A binder for the DUF7768 domain-containing protein from Bacillota faces a mixed chemical problem. The site combines nonpolar side chains with charged and polar groups, spread over helices, strands and loops. Covering nonpolar surface is generally favorable, but a polar group that loses its water needs a new partner in return.

Target sequence: MKQVYICSPYAGDIESNVRFAKAACRYAAEQGCAPVAVHLMYPQILDDAVPAQRETGVRMGLRVLASSDELWICGSRNSHGMSCEIAEAERLGIPIRNISAELIQGGCHMKSYDSIERAFMPEEAPSPGMKLIL

The starting design, a helical minibinder of 68 residues: SDDGFLMFQVAQLAKALGPDSEEAREVLRQAKARATSPLMRRFAQYLLDNGEYKRNGFEAVRRFFASQ

Computed backbone of the complex, before any changes:
Amino acid sequence: MKQVYICSPYAGDIESNVRFAKAACRYAAEQGCAPVAVHLMYPQILDDAVPAQRETGVRMGLRVLASSDELWICGSRNSHGMSCEIAEAERLGIPIRNISAELIQGGCHMKSYDSIERAFMPEEAPSPGMKLIL
Amino acid sequence: SDDGFLMFQVAQLAKALGPDSEEAREVLRQAKARATSPLMRRFAQYLLDNGEYKRNGFEAVRRFFASQ
């Protein structure tokens, strides 16, 4: 299973950009890939208002990219942060793919978490523990 | 609930950083400390205790629930 680094906007309309990044992750899962969206994670783990922690987040994001099989440019490329990620992928020789917003938004389901889990954890067992993820 | 998505993303991040790396352990500690749900705290602790279970985040989540 390929690990794909989701390169999409965060700054600006944060709520809209978070929804778009989640849709991109769902699209990647539907394609049989394991998506990583660091900009969905770091605000929940690190305090961006603390400069040292923001820099840690950037450094860790580049390490995650270095361990990824591909970088996916999702939607239009408009931010400085995305340009840095793309430049690093080029430097490392990591394949870059452009994934259009139309593909990402056209395939979106109402419960993307359920779809991701079901795609990779097929369930026939009567175990109640597996239903507690959601 | 965002718990399933967050568990998957935390596991993917820890795998990408290296399950025994200091960076991965710090991410897991922060995820545990900032988690608002007991399930997410138990999952972060599970990853801290077990270190290197993951080829991917779905595998990590699957193994966690199998261990409950």
């Amino acid at each position: 299973m390929k690990q794909v680094y989701i390169c999409s906007p965060y700054a600006g309309d944060i709520e809209s950009n978070v929804r778009f990044a989640k849709a991109a992750c769902r699209y990647a899962a539907e394609q049989g890939c394991a998506p990583v969206a660091v900009h969905l994670m770091y605000p929940q783990i690190l305090d961006d208002a603390v400069p040292a922690q923001r820099e840690t987040g950037v450094r860790m994001g580049l390490r995650v990219l270095a361990s990824s099989d591909e970088l996916w440019i999702c939607g239009s490329r408009n931010s400085h942060g995305m340009s840095c990620e793309i430049a690093e992928a080029e430097r490392l020789g990591i394949p870059i793919r452009n994934i259009s917003a139309e593909l990402i938004q056209g395939g979106c389901h109402m419960k993307s978490y359920d779809s991701i889990e079901r795609a990779f954890m097929p369930e026939e067992a009567p175990s109640p523990g597996m239903k507690l993820i959601l | 609930s965002d718990d399933g998505f967050l568990m998957f993303q935390v596991a993917q991040l820890a795998k990408a950083l290296g399950p025994d790396s200091e960076e991965a352990r710090e991410v897991l500690r922060q995820a545990k400390a900032r988690a608002t749900s007991p399930l997410m705290r138990r999952f972060a602790q599970y990853l801290l205790d077990n270190g290197e279970y993951k080829r991917n985040g779905f595998e990590a989540v699957r193994r966690f629930f199998a261990s409950q």

All structures and binding outcomes here are computed, not measured. Each trial alters the current lead, meaning the best design so far. At first that is the starting design, which the prediction cannot place reliably on the target.

## Trial 1: Phe65Leu

Phe65Leu replaces an aromatic ring in the binder's fourth helix with a smaller, branched side chain. With the starting placement uncertain, Phe65 has no assignable partners. The variant shows essentially unchanged predicted binding. Its placement is just as uncertain, so it says little about what this position needs, and Phe65 stays.

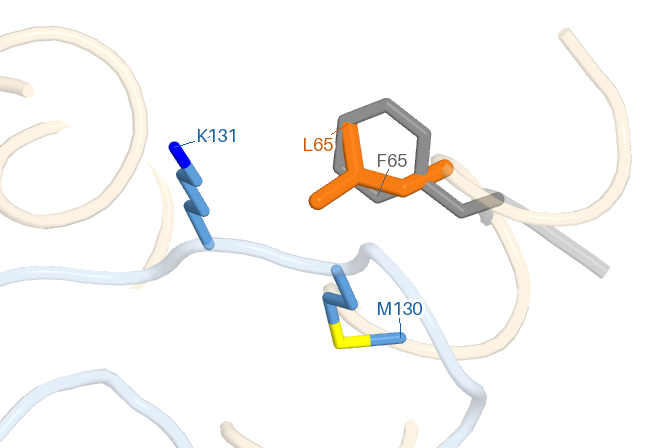
Phe65Leu near target Met130 and Lys131, with the old binder laid onto the new pose, the old side chain in gray, the new in orange and target residues in blue. These views use one predicted model apiece and draw its polar contacts as dashes; the description keeps to bonds found in a majority of the models.

## Trial 2: Lys15Asp

Lys15Asp reverses a charge in the binder's first helix, again with no dependable contacts to go on. Placed in the current lead, it shifts predicted binding unfavorably. The variant also lacks a settled position, so contacts cannot explain the loss, though aspartate's poor fit to helical structure may contribute. Lys15 is kept.

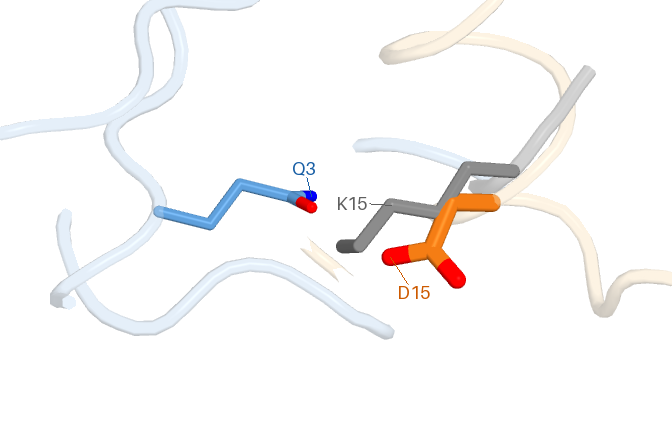
Lys15Asp, shown with target Gln3.

## Trial 3: Leu13Met

Leu13Met exchanges a branched side chain in the first helix, its contacts unknown, for a longer and more flexible one. The change increases the binder's predicted affinity. The complex now has a credible arrangement, with binder Met13 against target Met41 and Tyr42. Methionine may adapt to this nonpolar patch more readily than leucine does. The variant becomes the current lead.

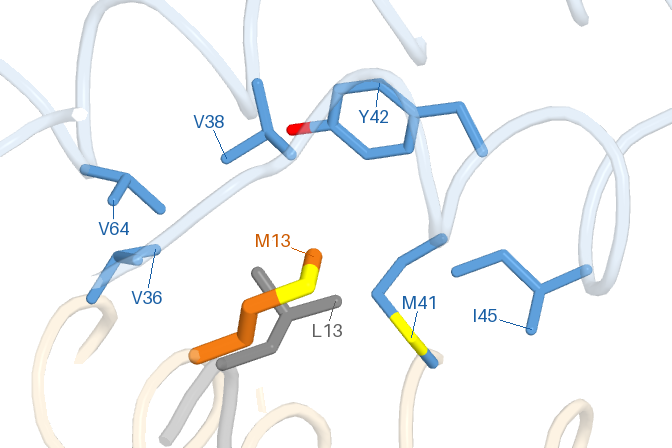
Leu13Met among target Val36, Val38, Met41, Tyr42, Ile45 and Val64.

## Trial 4: Phe8Arg

Phe8Arg puts a positive charge in the first helix, where the binder's ring rests against target Ala34, Pro35 and Phe120. This binder is predicted to be looser than the current lead. It can no longer be placed with confidence, probably because these nonpolar neighbors offer little to compensate for taking arginine out of water. Phe8 remains.

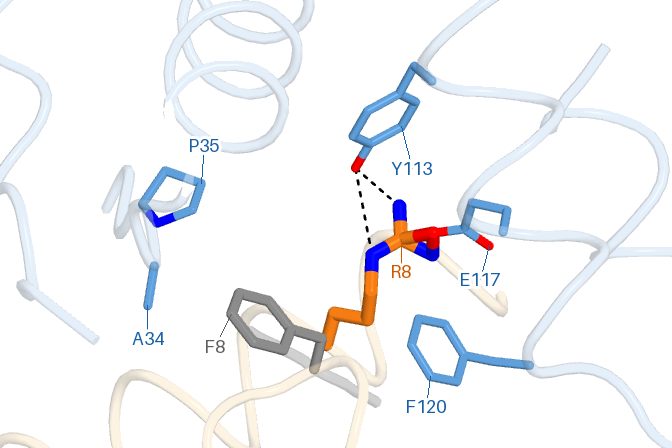
Phe8Arg with target Ala34, Pro35, Tyr113, Glu117 and Phe120.

## Trial 5: Phe58Tyr

Phe58Tyr adds a hydroxyl to a ring in the fourth helix that touches target Met1 and Phe120. The prediction points to a large affinity gain. Binder Tyr58 lies against target Met1 and Ala34 and forms a hydrogen bond to the backbone of target Cys33. Elsewhere, the backbone of binder Ser1 loses its hydrogen bond to target Glu117.

Tyrosine plausibly helps by preserving aromatic packing while adding a directional bond that fixes the ring in place. Tyr58 joins Met13 in the current lead.

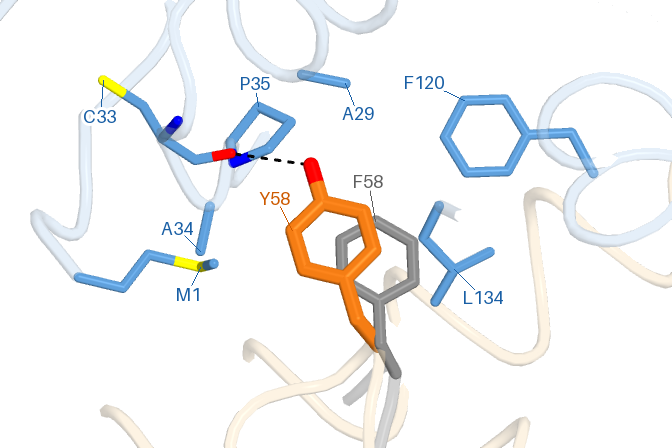
Phe58Tyr with target residues including Met1, Cys33, Ala34 and Phe120.

## Trial 6: Gln30Glu

Gln30Glu turns a neutral amide in the second helix, lying against target Ile45, into a carboxylate of similar shape. After this change, the binder is expected to bind far more loosely. Glu30 still touches target Ile45, and binder Val61 even gains contact with target Phe120. The likely cost is holding a charge beside a nonpolar side chain, a reminder that a preserved contact need not be an equally favorable one. The change is dropped.

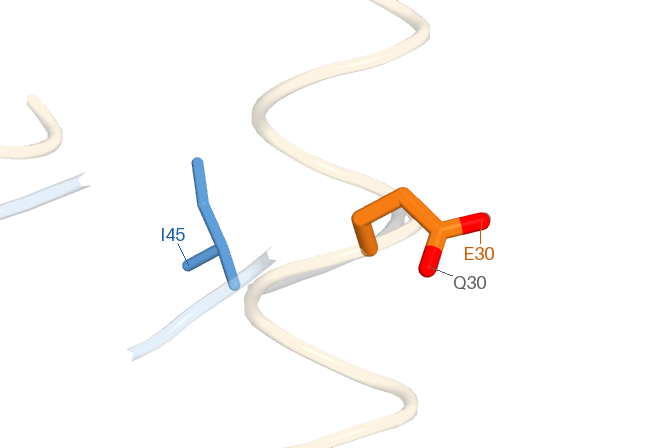
Gln30Glu beside target Ile45.

## Trial 7: Gly4Glu and Phe8Leu

Gly4Glu and Phe8Leu both alter the first helix. Binder Gly4 only grazes target Phe120 and Met121, while Phe8 covers target Ala34, Pro35 and Phe120. The double variant shows much poorer predicted binding and has no reliable placement. Either the added acidic side chain or the loss of the ring could be responsible, and this trial cannot separate them. Neither is kept.

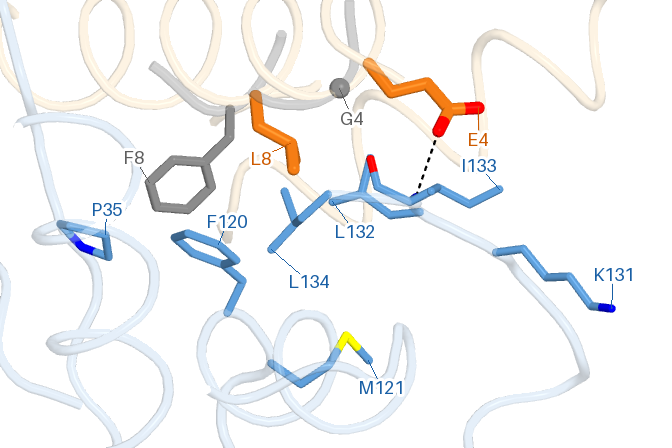
Gly4Glu and Phe8Leu with target residues including Pro35, Phe120 and Met121.

## Trial 8: Gly4Glu

Gly4Glu now comes alone, at the glycine that skims target Phe120 and Met121. In the current lead, it shifts predicted binding sharply for the worse, and the placement is again uncertain. Glycine may allow a close approach to nonpolar surface that a bulky, charged side chain prevents. This change suffices for a large loss, which leaves the effect of Phe8Leu unknown. Gly4 stays.

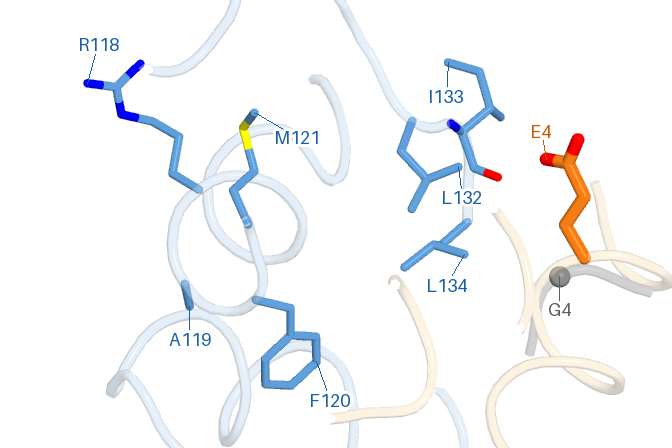
Gly4Glu with target residues including Arg118, Ala119, Phe120 and Met121.

## Trial 9: Asp2Ser and Gln9Met

Asp2Ser and Gln9Met replace polar residues in the first helix. Binder Asp2 forms a salt bridge with target Lys22. Binder Gln9 hydrogen-bonds to the target backbone at Pro35 and Ala37 and touches target Val36 and Met41. Together, the changes greatly decrease predicted affinity.

No dependable complex emerges. Serine lacks the charge for a salt bridge, and methionine cannot reproduce the amide's hydrogen bonds, so either loss may matter. Both changes are discarded.

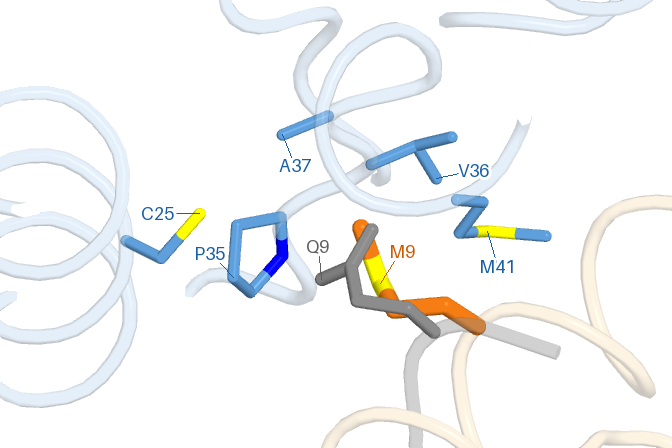
Gln9Met with target Cys25, Pro35, Val36, Ala37 and Met41.

## Trial 10: Val10Leu and Met13Leu

Val10Leu enlarges a first-helix residue touching target Met41, and Met13Leu restores the original leucine where methionine meets target Val38 and Met41. The resulting binder is predicted to be looser than the current lead. Both leucines contact target Met41, but position 13 no longer reaches target Val38, and binder Gln12 loses a hydrogen bond to target Gln3. Trial 3 makes the missing methionine a reasonable suspect, although Val10Leu may contribute. The pair is not carried forward.

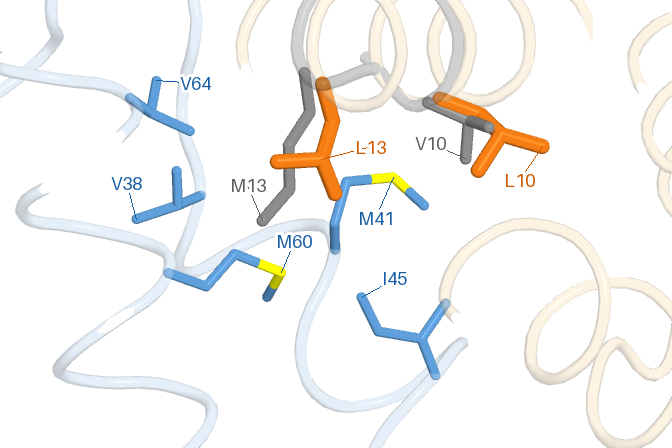
Val10Leu and Met13Leu with target Val38, Met41, Ile45, Met60 and Val64.

## Trial 11: Gln9Tyr and Leu17Ala

Gln9Tyr puts a large ring in place of the amide that bonds to the target backbone at Pro35 and Ala37. Leu17Ala shortens a binder loop residue that nestles against target Met60, Arg63 and Val64, its own backbone hydrogen-bonded to that arginine. The prediction flags a large affinity loss, with no trustworthy binding geometry. Tyrosine may not fit where glutamine does, and alanine may leave nonpolar surface uncovered, but their shares are unknown. The current lead stands.

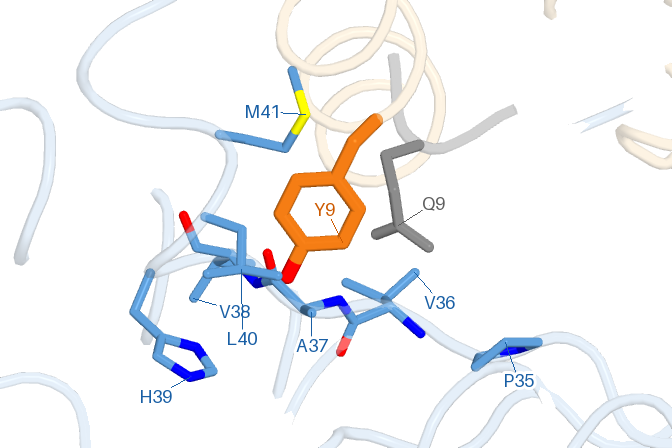
Gln9Tyr, with the variant laid onto the earlier design's pose, beside target residues Pro35 through Met41.

## Trial 12: Phe8His and Tyr58Phe

Phe8His brings a smaller, more polar ring to the position facing target Ala34, Pro35 and Phe120. Tyr58Phe removes the hydroxyl from the residue that touches target Met1 and Ala34 and bonds to the Cys33 backbone. After both changes, the binder is expected to bind much more loosely, and its position becomes uncertain. Undoing the gain of trial 5 could explain much of this, so histidine cannot be judged separately. Neither change is adopted.

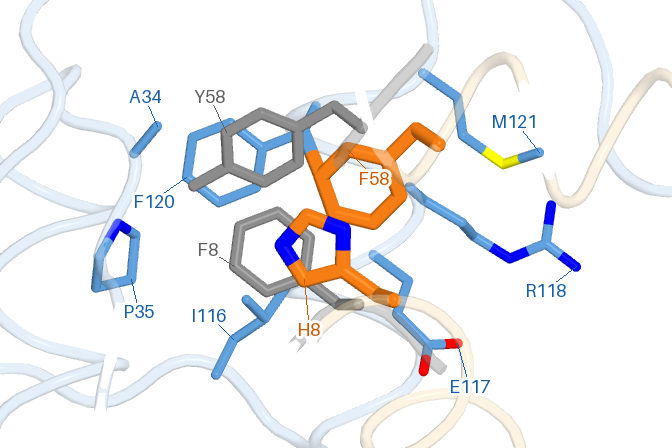
Phe8His and Tyr58Phe with target residues including Ala34, Pro35 and Phe120.

## Trial 13: Phe5Gln

Phe5Gln substitutes a polar amide for a first-helix ring set among target Lys22, Cys25, Leu40 and Phe120. The variant shows far poorer predicted binding and finds no convincing position on the target. The ring probably fills a largely nonpolar recess, to which even lysine can contribute through its hydrocarbon stem, and glutamine would cover that surface poorly. Phe5 is retained.

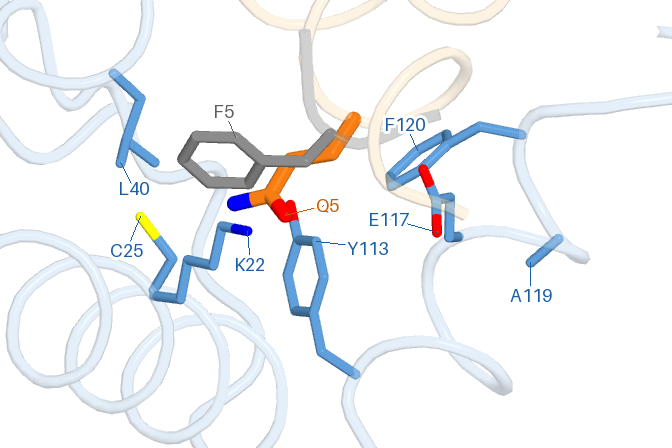
Phe5Gln with target residues including Lys22, Cys25, Leu40 and Phe120.

## Trial 14: Phe8Arg alongside Tyr58

Phe8Arg returns in a binder that now carries Tyr58, with the old ring still against target Ala34, Pro35 and Phe120. Placed in this lead, it shifts predicted binding very unfavorably. As in trial 4, the complex loses its defined arrangement. The hydrogen bond from Tyr58 apparently cannot make up for a charge on this nonpolar patch, and Phe8 stays.

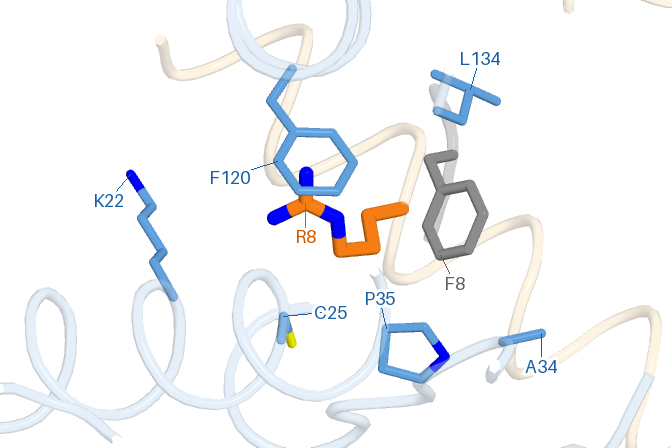
Phe8Arg, with the variant laid onto the earlier design's pose, near target residues including Ala34, Pro35 and Phe120.

## Trial 15: Glu23Ser

Glu23Ser shortens and neutralizes a second-helix residue that lies along target Arg63 and forms a salt bridge with it. The change greatly decreases the binder's computed affinity and leaves its placement unresolved. Serine has neither glutamate's charge nor its reach, which suggests that pairing with the arginine helps secure this helix. The change is rejected.

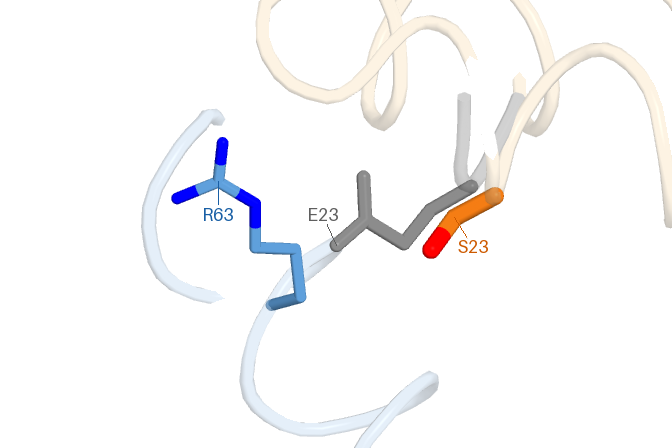
Glu23Ser beside target Arg63.

## Trial 16: Leu39Asp

Leu39Asp introduces a charge in the third helix, at a residue with no persistent target contact. This binder is predicted to be far looser than the current lead. Asp39 has no lasting target partner either, yet the binder shifts. Its Gln9 loses contact with target Val36, and its Tyr58 loses both target Met1 and the bond to the Cys33 backbone.

The effect appears indirect: aspartate may disturb the helix or the binder's internal packing, displacing residues that do meet the target. Leu39 is kept.

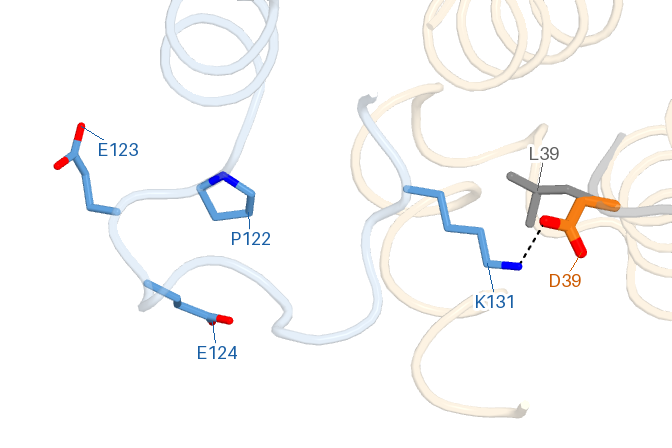
Leu39Asp with target Pro122, Glu123, Glu124 and Lys131.

## Trial 17: Glu23Asp and Val27Leu

In the second helix, Glu23Asp shortens the acid paired with target Arg63, while Val27Leu enlarges a residue touching target Ile45 and Met60. The prediction signals an affinity gain. Binder Asp23 forms salt bridges with target Arg59 and Arg63 and lies against Met60 and Arg63, while binder Leu27 touches target Ile45. Binder Leu6 also gains contact with target Met41, and binder Gln12 with target Ala34.

Together with the serine result, this suggests that charge matters more than length at position 23. The gain belongs to the pair, however, and both changes enter the current lead.

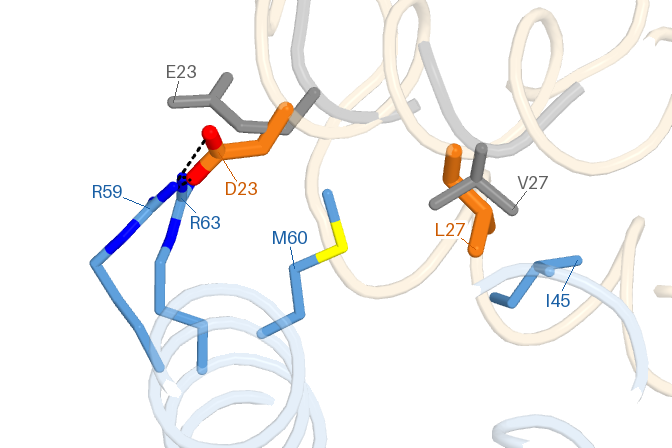
Glu23Asp and Val27Leu with target Ile45, Arg59, Met60 and Arg63.

## Trial 18: Val10Leu and Gln30Leu

Val10Leu enlarges a first-helix residue that now only brushes target Met41, and Gln30Leu makes the second-helix neighbor of target Ile45 nonpolar. After these changes, the binder is expected to bind more tightly. Leu10 remains marginal, whereas Leu30 meets both Ile45 and Leu46 of the target. Binder Glu26 gains a salt bridge to target Arg59, and binder Arg34 a hydrogen bond to target Gln53. In exchange, binder Gln9, Asp23 and Leu27 lose their packing against target Met41, Arg63 and Ile45, respectively, although the Asp23 salt bridges persist.

A preference for nonpolar side chains at position 30 would fit both this result and the glutamate in trial 6, but Gln30Leu is never tested alone. Both changes are kept.

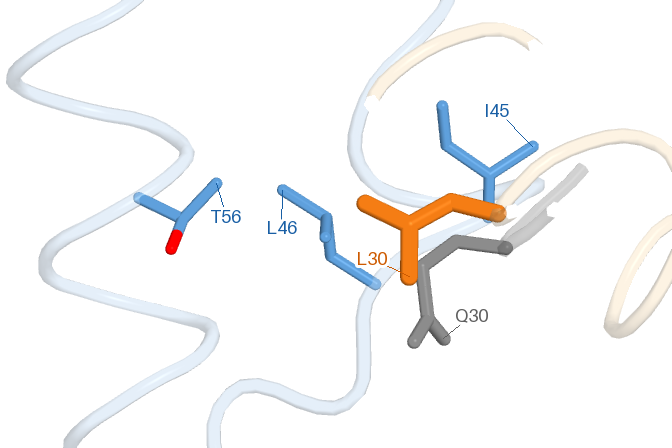
Gln30Leu with target Ile45, Leu46 and Thr56.

## What the target wants

The best design overall carries Val10Leu, Leu13Met, Glu23Asp, Val27Leu, Gln30Leu and Phe58Tyr. It is predicted to bind far better than the starting design, through a confidently modelled interface.

Final sequence: SDDGFLMFQLAQMAKALGPDSEDARELLRLAKARATSPLMRRFAQYLLDNGEYKRNGYEAVRRFFASQ

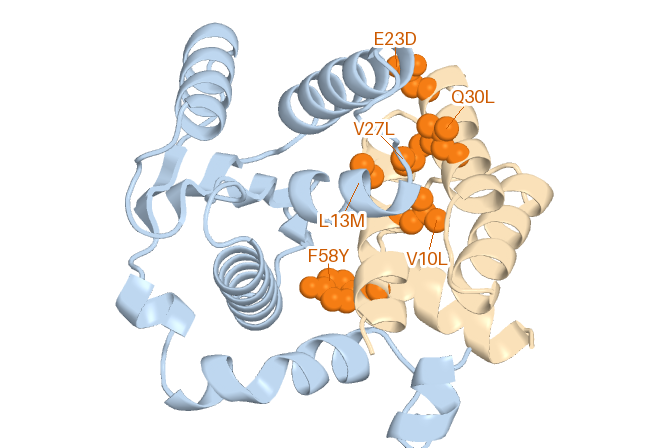
The whole final complex, with the target in pale blue, the binder in pale orange and side chains that differ from the start as orange spheres.

The predictions favor a largely nonpolar face on the binder's first helix: rings at positions 5 and 8 around target Phe120, and methionine at 13 against target Val38, Met41, Tyr42 and Val64. Leucines at 17, 27 and 30 extend that coverage to target Met60, Ile45 and Leu46, though their support comes only from contacts and paired changes.

Polar groups are favored where they have specific partners. Binder Tyr58, the source of the largest predicted gain, bonds to the target backbone at Cys33, and binder Gln9 does likewise at Pro35 and Ala37. An acid at binder position 23 suits target Arg59 and Arg63, while binder Asp2 pairs with target Lys22.

The predictions disfavor charged or polar replacements facing nonpolar surface, as with glutamine at binder position 5, arginine at 8 and glutamate at 4 or 30. They also argue against removing the charge at 23, and against putting aspartate in place of Leu39, which seems to support the interface without steadily touching the target.